# Nanobody recognition of a bacterial helix-turn-helix regulator

A methionine offers its flexible, nonpolar side chain from a helix of the target, a bacterial helix-turn-helix transcriptional regulator. With the neighbouring phenylalanine, it forms a hydrophobic patch among charged residues.

Target sequence: METFGQKIKRLRKAKKMTQSELAESVGVDFTYISKIENGKSLRTPAESTIRKLAMFLETDAEELILLAKKVPQNFQETIVDDKLAVDFLRIFPKLNETQRGIVEKIIEQAEKSS

Starting nanobody, numbered sequentially along its chain: QVQLQESGGGLVQAGGSLRLSCAASGTTGRIYISGWYRQAPGKERELVASIRSDGRTYYADSVKGRFTISRDNAKNTVYLQMNSLKPEDTAVYYCAVYLREGGRSSPLLRYWGQGTQVTVSS

A model of the two together, with the target as the first chain:
Amino acid sequence: METFGQKIKRLRKAKKMTQSELAESVGVDFTYISKIENGKSLRTPAESTIRKLAMFLETDAEELILLAKKVPQNFQETIVDDKLAVDFLRIFPKLNETQRGIVEKIIEQAEKSS
Amino acid sequence: QVQLQESGGGLVQAGGSLRLSCAASGTTGRIYISGWYRQAPGKERELVASIRSDGRTYYADSVKGRFTISRDNAKNTVYLQMNSLKPEDTAVYYCAVYLREGGRSSPLLRYWGQGTQVTVSS
Repeated sequence: METFGQKIKRLRKAKKMTQSELAESVGVDFTYISKIENGKSLRTPAESTIRKLAMFLETDAEELILLAKKVPQNFQETIVDDKLAVDFLRIFPKLNETQRGIVEKIIEQAEKSS
Repeated sequence: QVQLQESGGGLVQAGGSLRLSCAASGTTGRIYISGWYRQAPGKERELVASIRSDGRTYYADSVKGRFTISRDNAKNTVYLQMNSLKPEDTAVYYCAVYLREGGRSSPLLRYWGQGTQVTVSS
């Protein structure tokens, strides 16, 4: 599975952007992009920085935030006071294959009705 | 060559509204990302809002709920509707567009406008 930094580097190179061009677009220092890509950043970037990266790298912001081991703010807001969401997260690692198939169908149906 | 013409800046009182426009001409490629940056005196340029060709948007926290970015693909024009303006919004606003002149494997090229002044008086 590719890391956050590896994905940033791969997408940037696919866009043929330099680290400096991406840094300028996002509003961060040049060396910050280099540190992120090489896994040498002391801290995970702020969610707002990751959302800007996702904008210019033309990728999904929530997926990129999750790859950075953060829970997006809008996901947190969904979970905080919803007992069903919390209970589901507790049991999700324990689901067998049949149960996972049921969840996949629920997700598919919910996406179609949106 | 690609040229960006910004318009709609000016002087406005706090609480007022302005609409910035950025028309792209001379392009032979597809615009994938358009955005507005701003730079106040003595400060670094910051991204205010951007929009992708798939409709996804980004807004800086300081402008969420007050500013709206939109695009007219037929006119190659991006707009920034700025409502409930505050003195802190005073800056030179720059349009930026990102395009490819070939297919998806072509480099994503960035172009800047010359800037338009927005001044919000208290």

All structures and binding effects here are computed rather than measured, and may be mistaken. Each candidate is built on the best design so far, called the reference, and compared with it.

## 1. Y32A + L108N

Carrying Y32A + L108N, the binder is predicted to attach far less firmly. In the reference, Y32 rests against target E58, and L108 forms a backbone-to-backbone hydrogen bond with target K15. The candidate has no reliable pose, so neither replacement can be singled out.

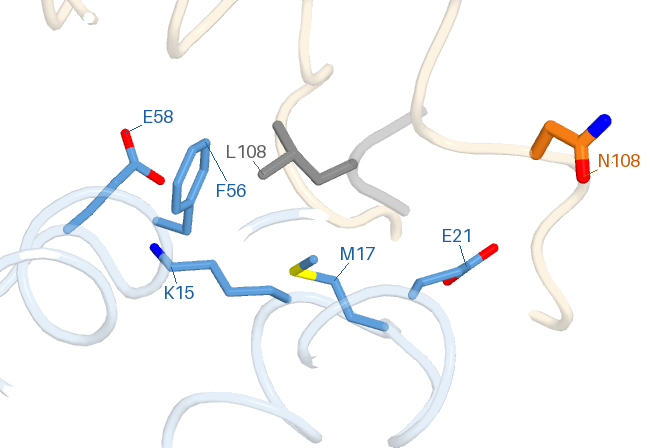
L108N overlaid on the reference pose near target K15, M17 and F56, with the old side chain gray, the new one orange and target residues blue. These views use one predicted model apiece and draw its polar contacts as dashes; the description keeps to bonds found in a majority of the models.

## 2. R52T + Y58R

Under R52T + Y58R, predicted binding is much worse. Binder R52 normally hydrogen-bonds to the backbone of target A54 and T59, while Y58 lies against target R51 and K52. No dependable complex emerges, perhaps because threonine lacks reach and the new arginine faces positive charges.

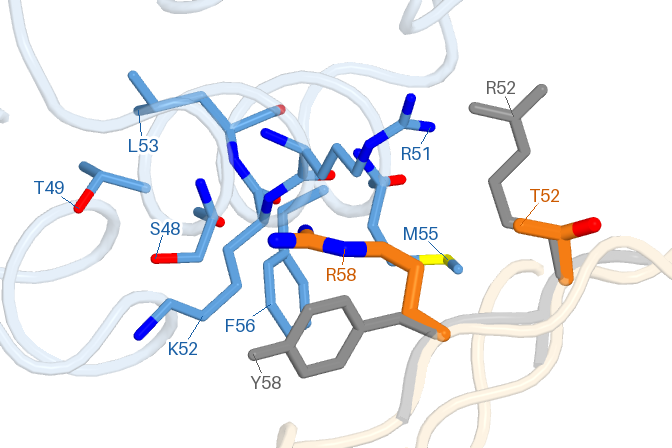
R52T and Y58R overlaid on the reference pose near target R51, K52 and M55.

## 3. I51V + P107G

The prediction for I51V + P107G is reduced affinity. In the reference, I51 grazes target M55 and P107 leans on target K16. Exchanging rigid proline for glycine may loosen the binder's CDR3 loop, but the new pose is too uncertain to tell.

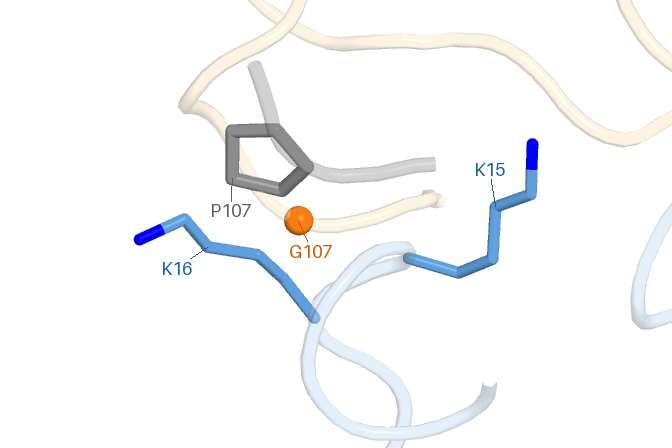
P107G beside target K15 and K16.

## 4. R52L + S105Q + R110S

R52L + S105Q + R110S is worth a look because it greatly impairs modelled binding. Leucine cannot reproduce the side-chain hydrogen bonds of binder R52, nor serine the salt bridge from R110 to target E24. Without a credible pose, the fate of the S105 backbone bond to target K16 is unknown.

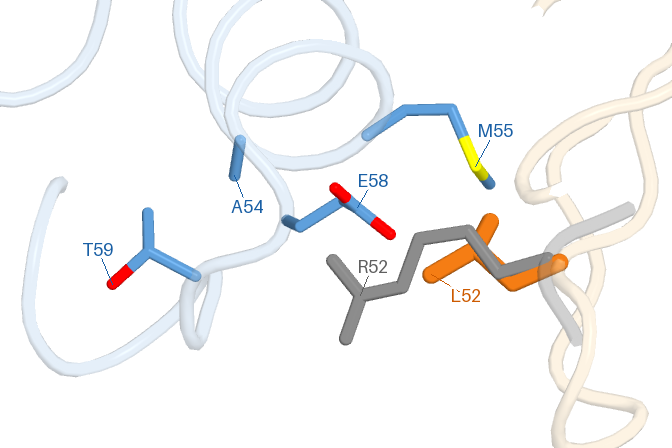
R52L overlaid on the reference pose near target A54, M55, E58 and T59.

## 5. S50F + R56K + Y98V

S50F + R56K + Y98V is expected to render the binder far less potent at binding. In the reference, S50 sits against target M55, R56 pairs with target D60, and Y98 hydrogen-bonds to target S25 while contacting F56. Crowding by phenylalanine or loss of the tyrosine could explain why no clear pose forms.

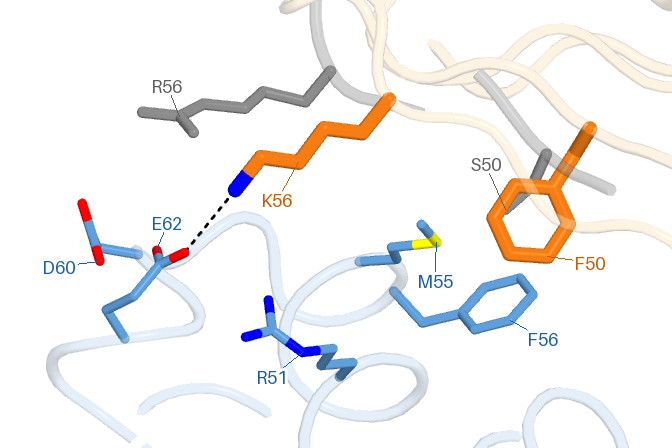
S50F and R56K near target M55, F56 and D60.

## 6. I51M + R52S

With I51M + R52S, the binder is predicted to hold on much more weakly, and its placement is unresolved. Binder I51 only brushes target M55, so the likelier cause is that serine cannot reach the target backbone as R52 does.

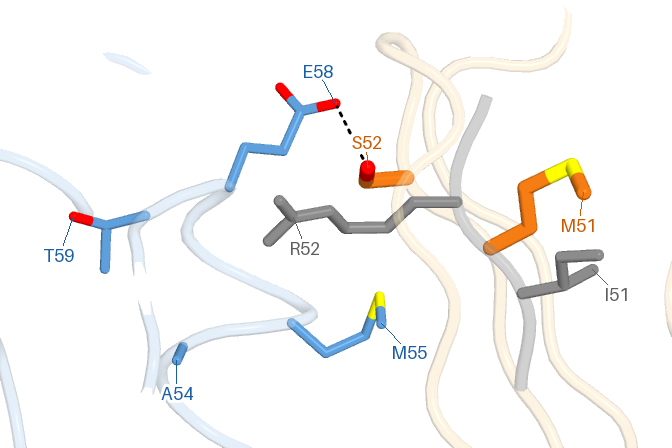
I51M and R52S near target A54, M55 and T59.

## 7. Y58S + R110K

Under Y58S + R110K, computed binding is far worse, with no trustworthy pose. Serine removes the ring lying against target R51 and K52. Lysine keeps its charge but may not span target E24 and S25 as arginine's broad guanidinium group does.

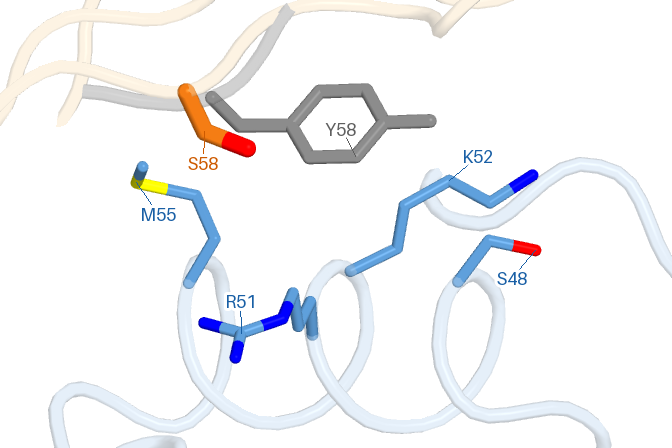
Y58S overlaid on the reference pose near target S48, R51 and K52.

## 8. Y32Q + R100Y + S105T

The prediction for Y32Q + R100Y + S105T is enhanced affinity. Binder Y100 gives up the arginine's salt bridge to target E58, but also removes a positive charge near target K15, and touches both only lightly. Q32 largely withdraws from target E58, while T105 keeps the backbone bond to target K16. Binder I33 and L108 gain packing against target E58 and K15, respectively.

Relief of repulsion is a plausible cause, although it is not isolated here. All three replacements enter the reference.

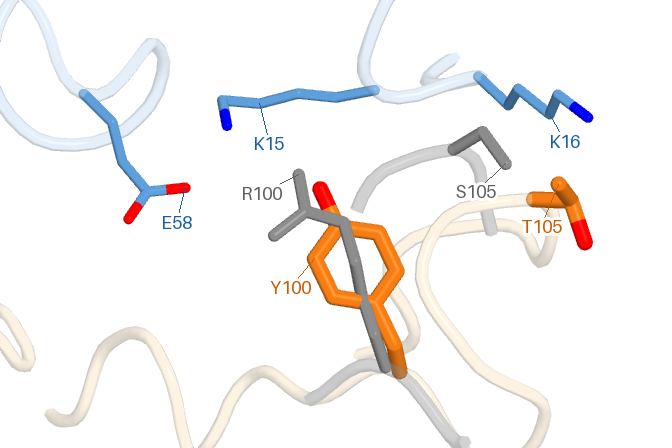
R100Y and S105T beside target K15, K16 and E58.

## 9. Q32H + S50I

Q32H + S50I merits attention because it sharply impairs predicted binding, leaving no reliable pose. Binder Q32 has little contact to lose, whereas S50 lies against target M55, where branched isoleucine may not fit.

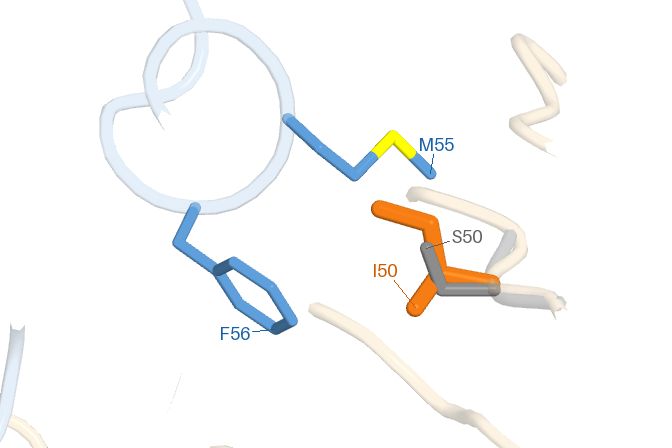
S50I overlaid on the reference pose near target M55 and F56.

## 10. R56Y + L99I

R56Y + L99I is expected to make the binder more potent at binding. Binder position 56 trades its salt bridge with target D60 for packing against target M55 and A61 and a hydrogen bond to the backbone of target R51. Binder I33 shifts its packing from target E58 to M55, R52 gains a bond to the M55 backbone, and Y100 gains one to target E58.

Tyrosine seems to suit this nonpolar surface edged with accessible backbone. Binder position 99 makes no lasting contact before or after, though it could act indirectly. Both replacements are carried forward.

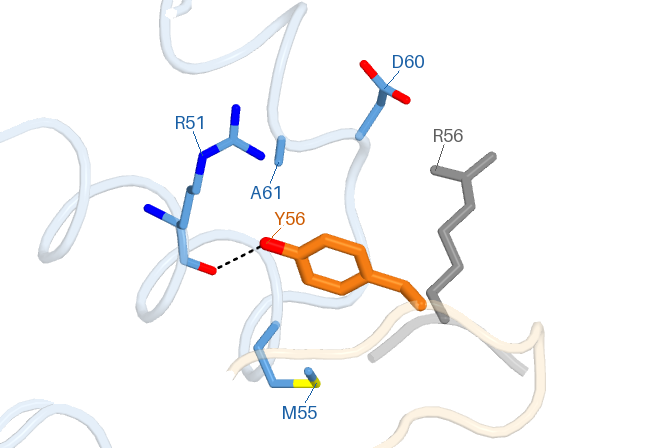
R56Y among target R51, M55, D60 and A61.

## 11. S50R + R52H + R110E

Carrying S50R + R52H + R110E, the binder is predicted to attach far less firmly, and it finds no convincing pose. Arginine may crowd target M55, histidine may fall short of the target backbone, and glutamate would face the like charge of target E24.

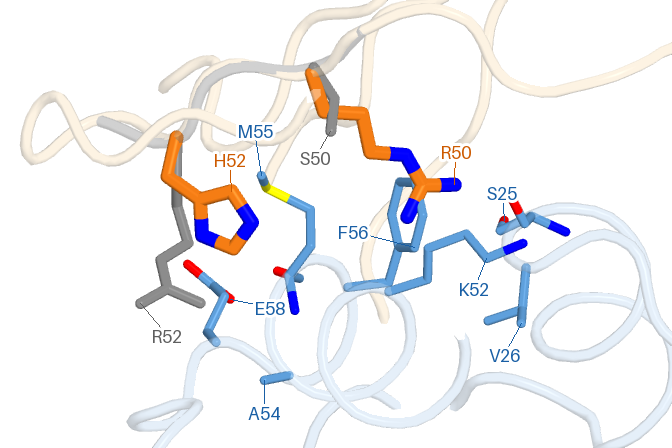
S50R and R52H overlaid on the reference pose near target A54, M55 and F56.

## 12. T57S + L108Q

Under T57S + L108Q, modelled binding is worse. Binder position 57 skims target M55 either way, but Q108 loses both the packing and the backbone bond with target K15. Leucine's side chain may therefore help hold the main chain in place.

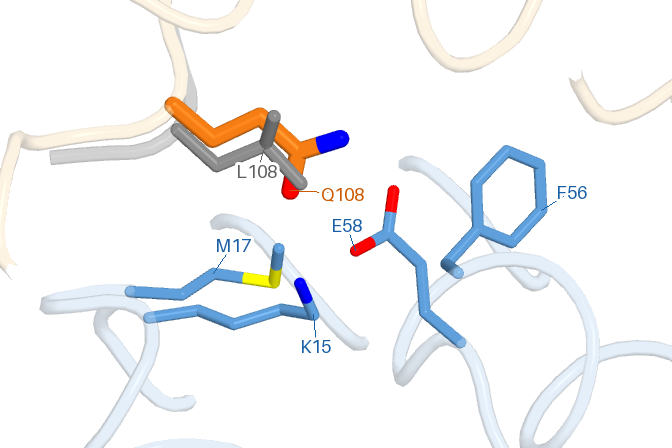
L108Q near target K15, M17 and F56.

## 13. Q32I + T105Y

The prediction for Q32I + T105Y is reduced affinity. Binder I32 gains packing against target E58, while Y105 loses the backbone hydrogen bond to target K16. The loss appears to outweigh the gain.

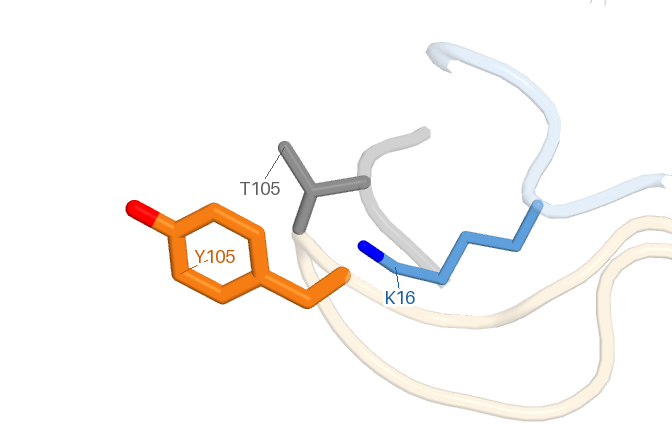
T105Y beside target K16.

## 14. Y56R + Y100R

Y56R + Y100R is worth examining because it greatly impairs computed binding. Salt bridges to target D60 and E58 return, but so does the positive charge beside target K15. The tyrosines' hydrogen bonds vanish, including those the reference Y100 makes to target K15 and E58, and packing around target M55 and K15 thins. These salt bridges seem poor compensation.

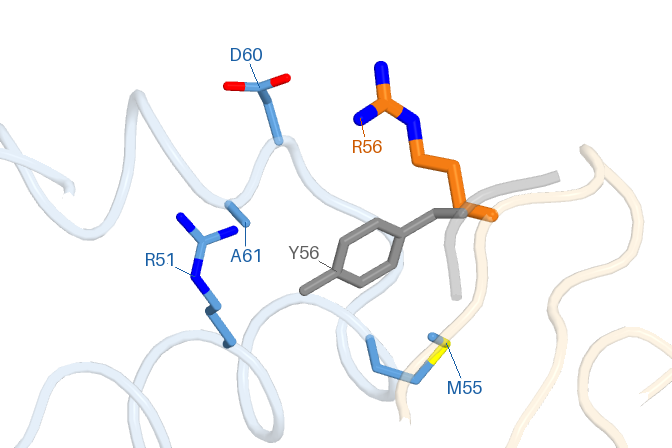
Y56R among target R51, M55, D60 and A61.

## 15. I51V + Y100A

I51V + Y100A is expected to leave the binder about as potent at binding as the reference. Binder V51 still grazes target M55, while A100 loses the hydrogen bonds to target K15 and E58. This suggests that avoiding arginine at position 100 matters more than having tyrosine. The reference is unchanged.

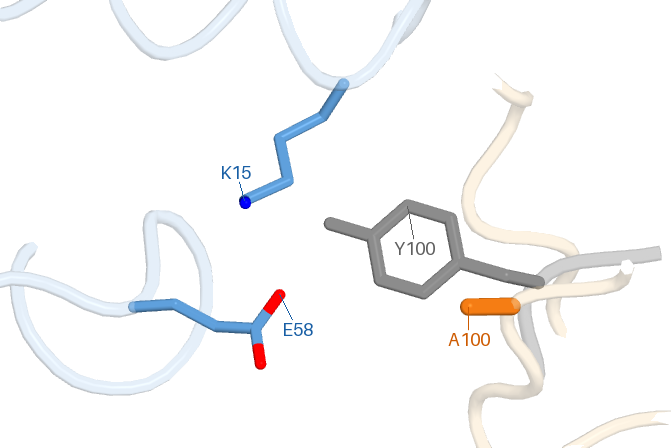
Y100A near target K15 and E58.

## 16. S106G + L109K

With S106G + L109K, the binder is predicted to attach more firmly. Binder position 106 still only brushes target K15 and K16, position 109 remains without stable contact, and R52 loses its bond to the target M55 backbone. The contacts do not explain the gain. Both replacements join the reference.

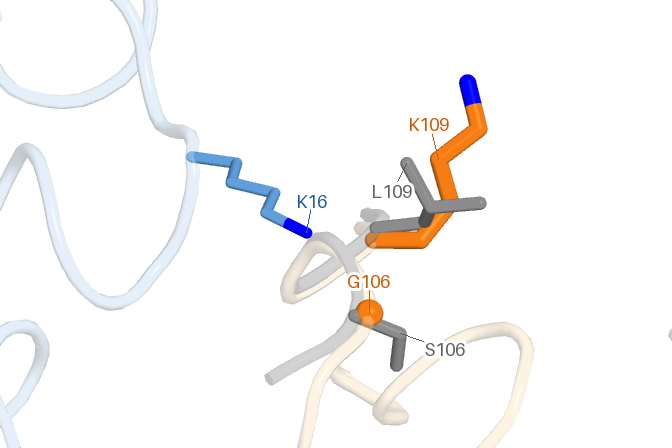
S106G and L109K with target K16.

## 17. R52K + Y100R

Under R52K + Y100R, predicted binding is much worse, and the pose becomes uncertain. Lysine may be unable to bridge the backbone of target A54 and T59, while R100 would again bring positive charge toward target K15. Neither replacement is kept.

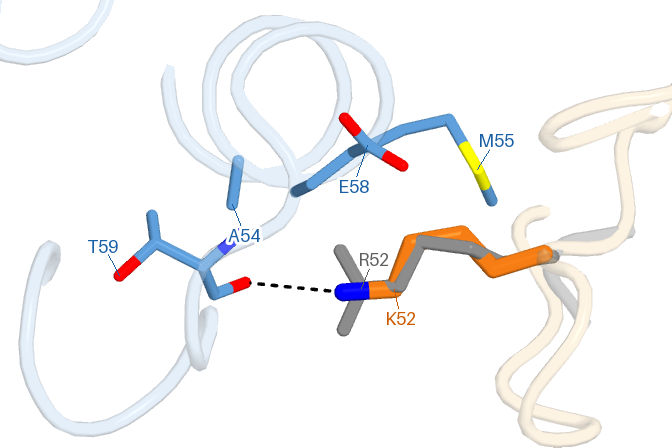
R52K near target A54, M55, E58 and T59.

## What the target asks of a binder

The best design is candidate 16, which carries Y32Q + R56Y + L99I + R100Y + S105T + S106G + L109K. Its interface is modelled with confidence, and it is predicted to bind far better than the start.

Final sequence: QVQLQESGGGLVQAGGSLRLSCAASGTTGRIQISGWYRQAPGKERELVASIRSDGYTYYADSVKGRFTISRDNAKNTVYLQMNSLKPEDTAVYYCAVYIYEGGRTGPLKRYWGQGTQVTVSS

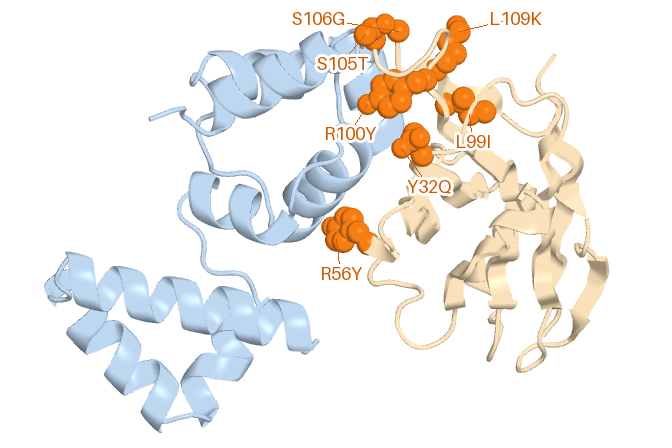
The final complex, with the target pale blue, the binder pale orange and side chains that differ from the start as orange spheres.

The predictions favor covering target M55 and F56 with nonpolar and aromatic side chains, here binder I33, L47, Y56 and Y98, around a small S50. Polar contacts flank this patch: binder R52 reaches the backbone of target A54 and T59, R110 pairs with target E24, and Y37 and Y98 hydrogen-bond to target S25. Binder Y58 lies against target K52, while T105, P107 and L108 hold the target loop at K15 and K16.

They disfavor bulk at binder position 50, tyrosine at 105, polar amides at 108, arginine at 56 and 100, and loss of R52, Y58 or R110. Because the replacements come in groups, each preference is an inference. Together they suggest that the charged rim of this site is often better met by packing and backbone hydrogen bonds than by another salt bridge.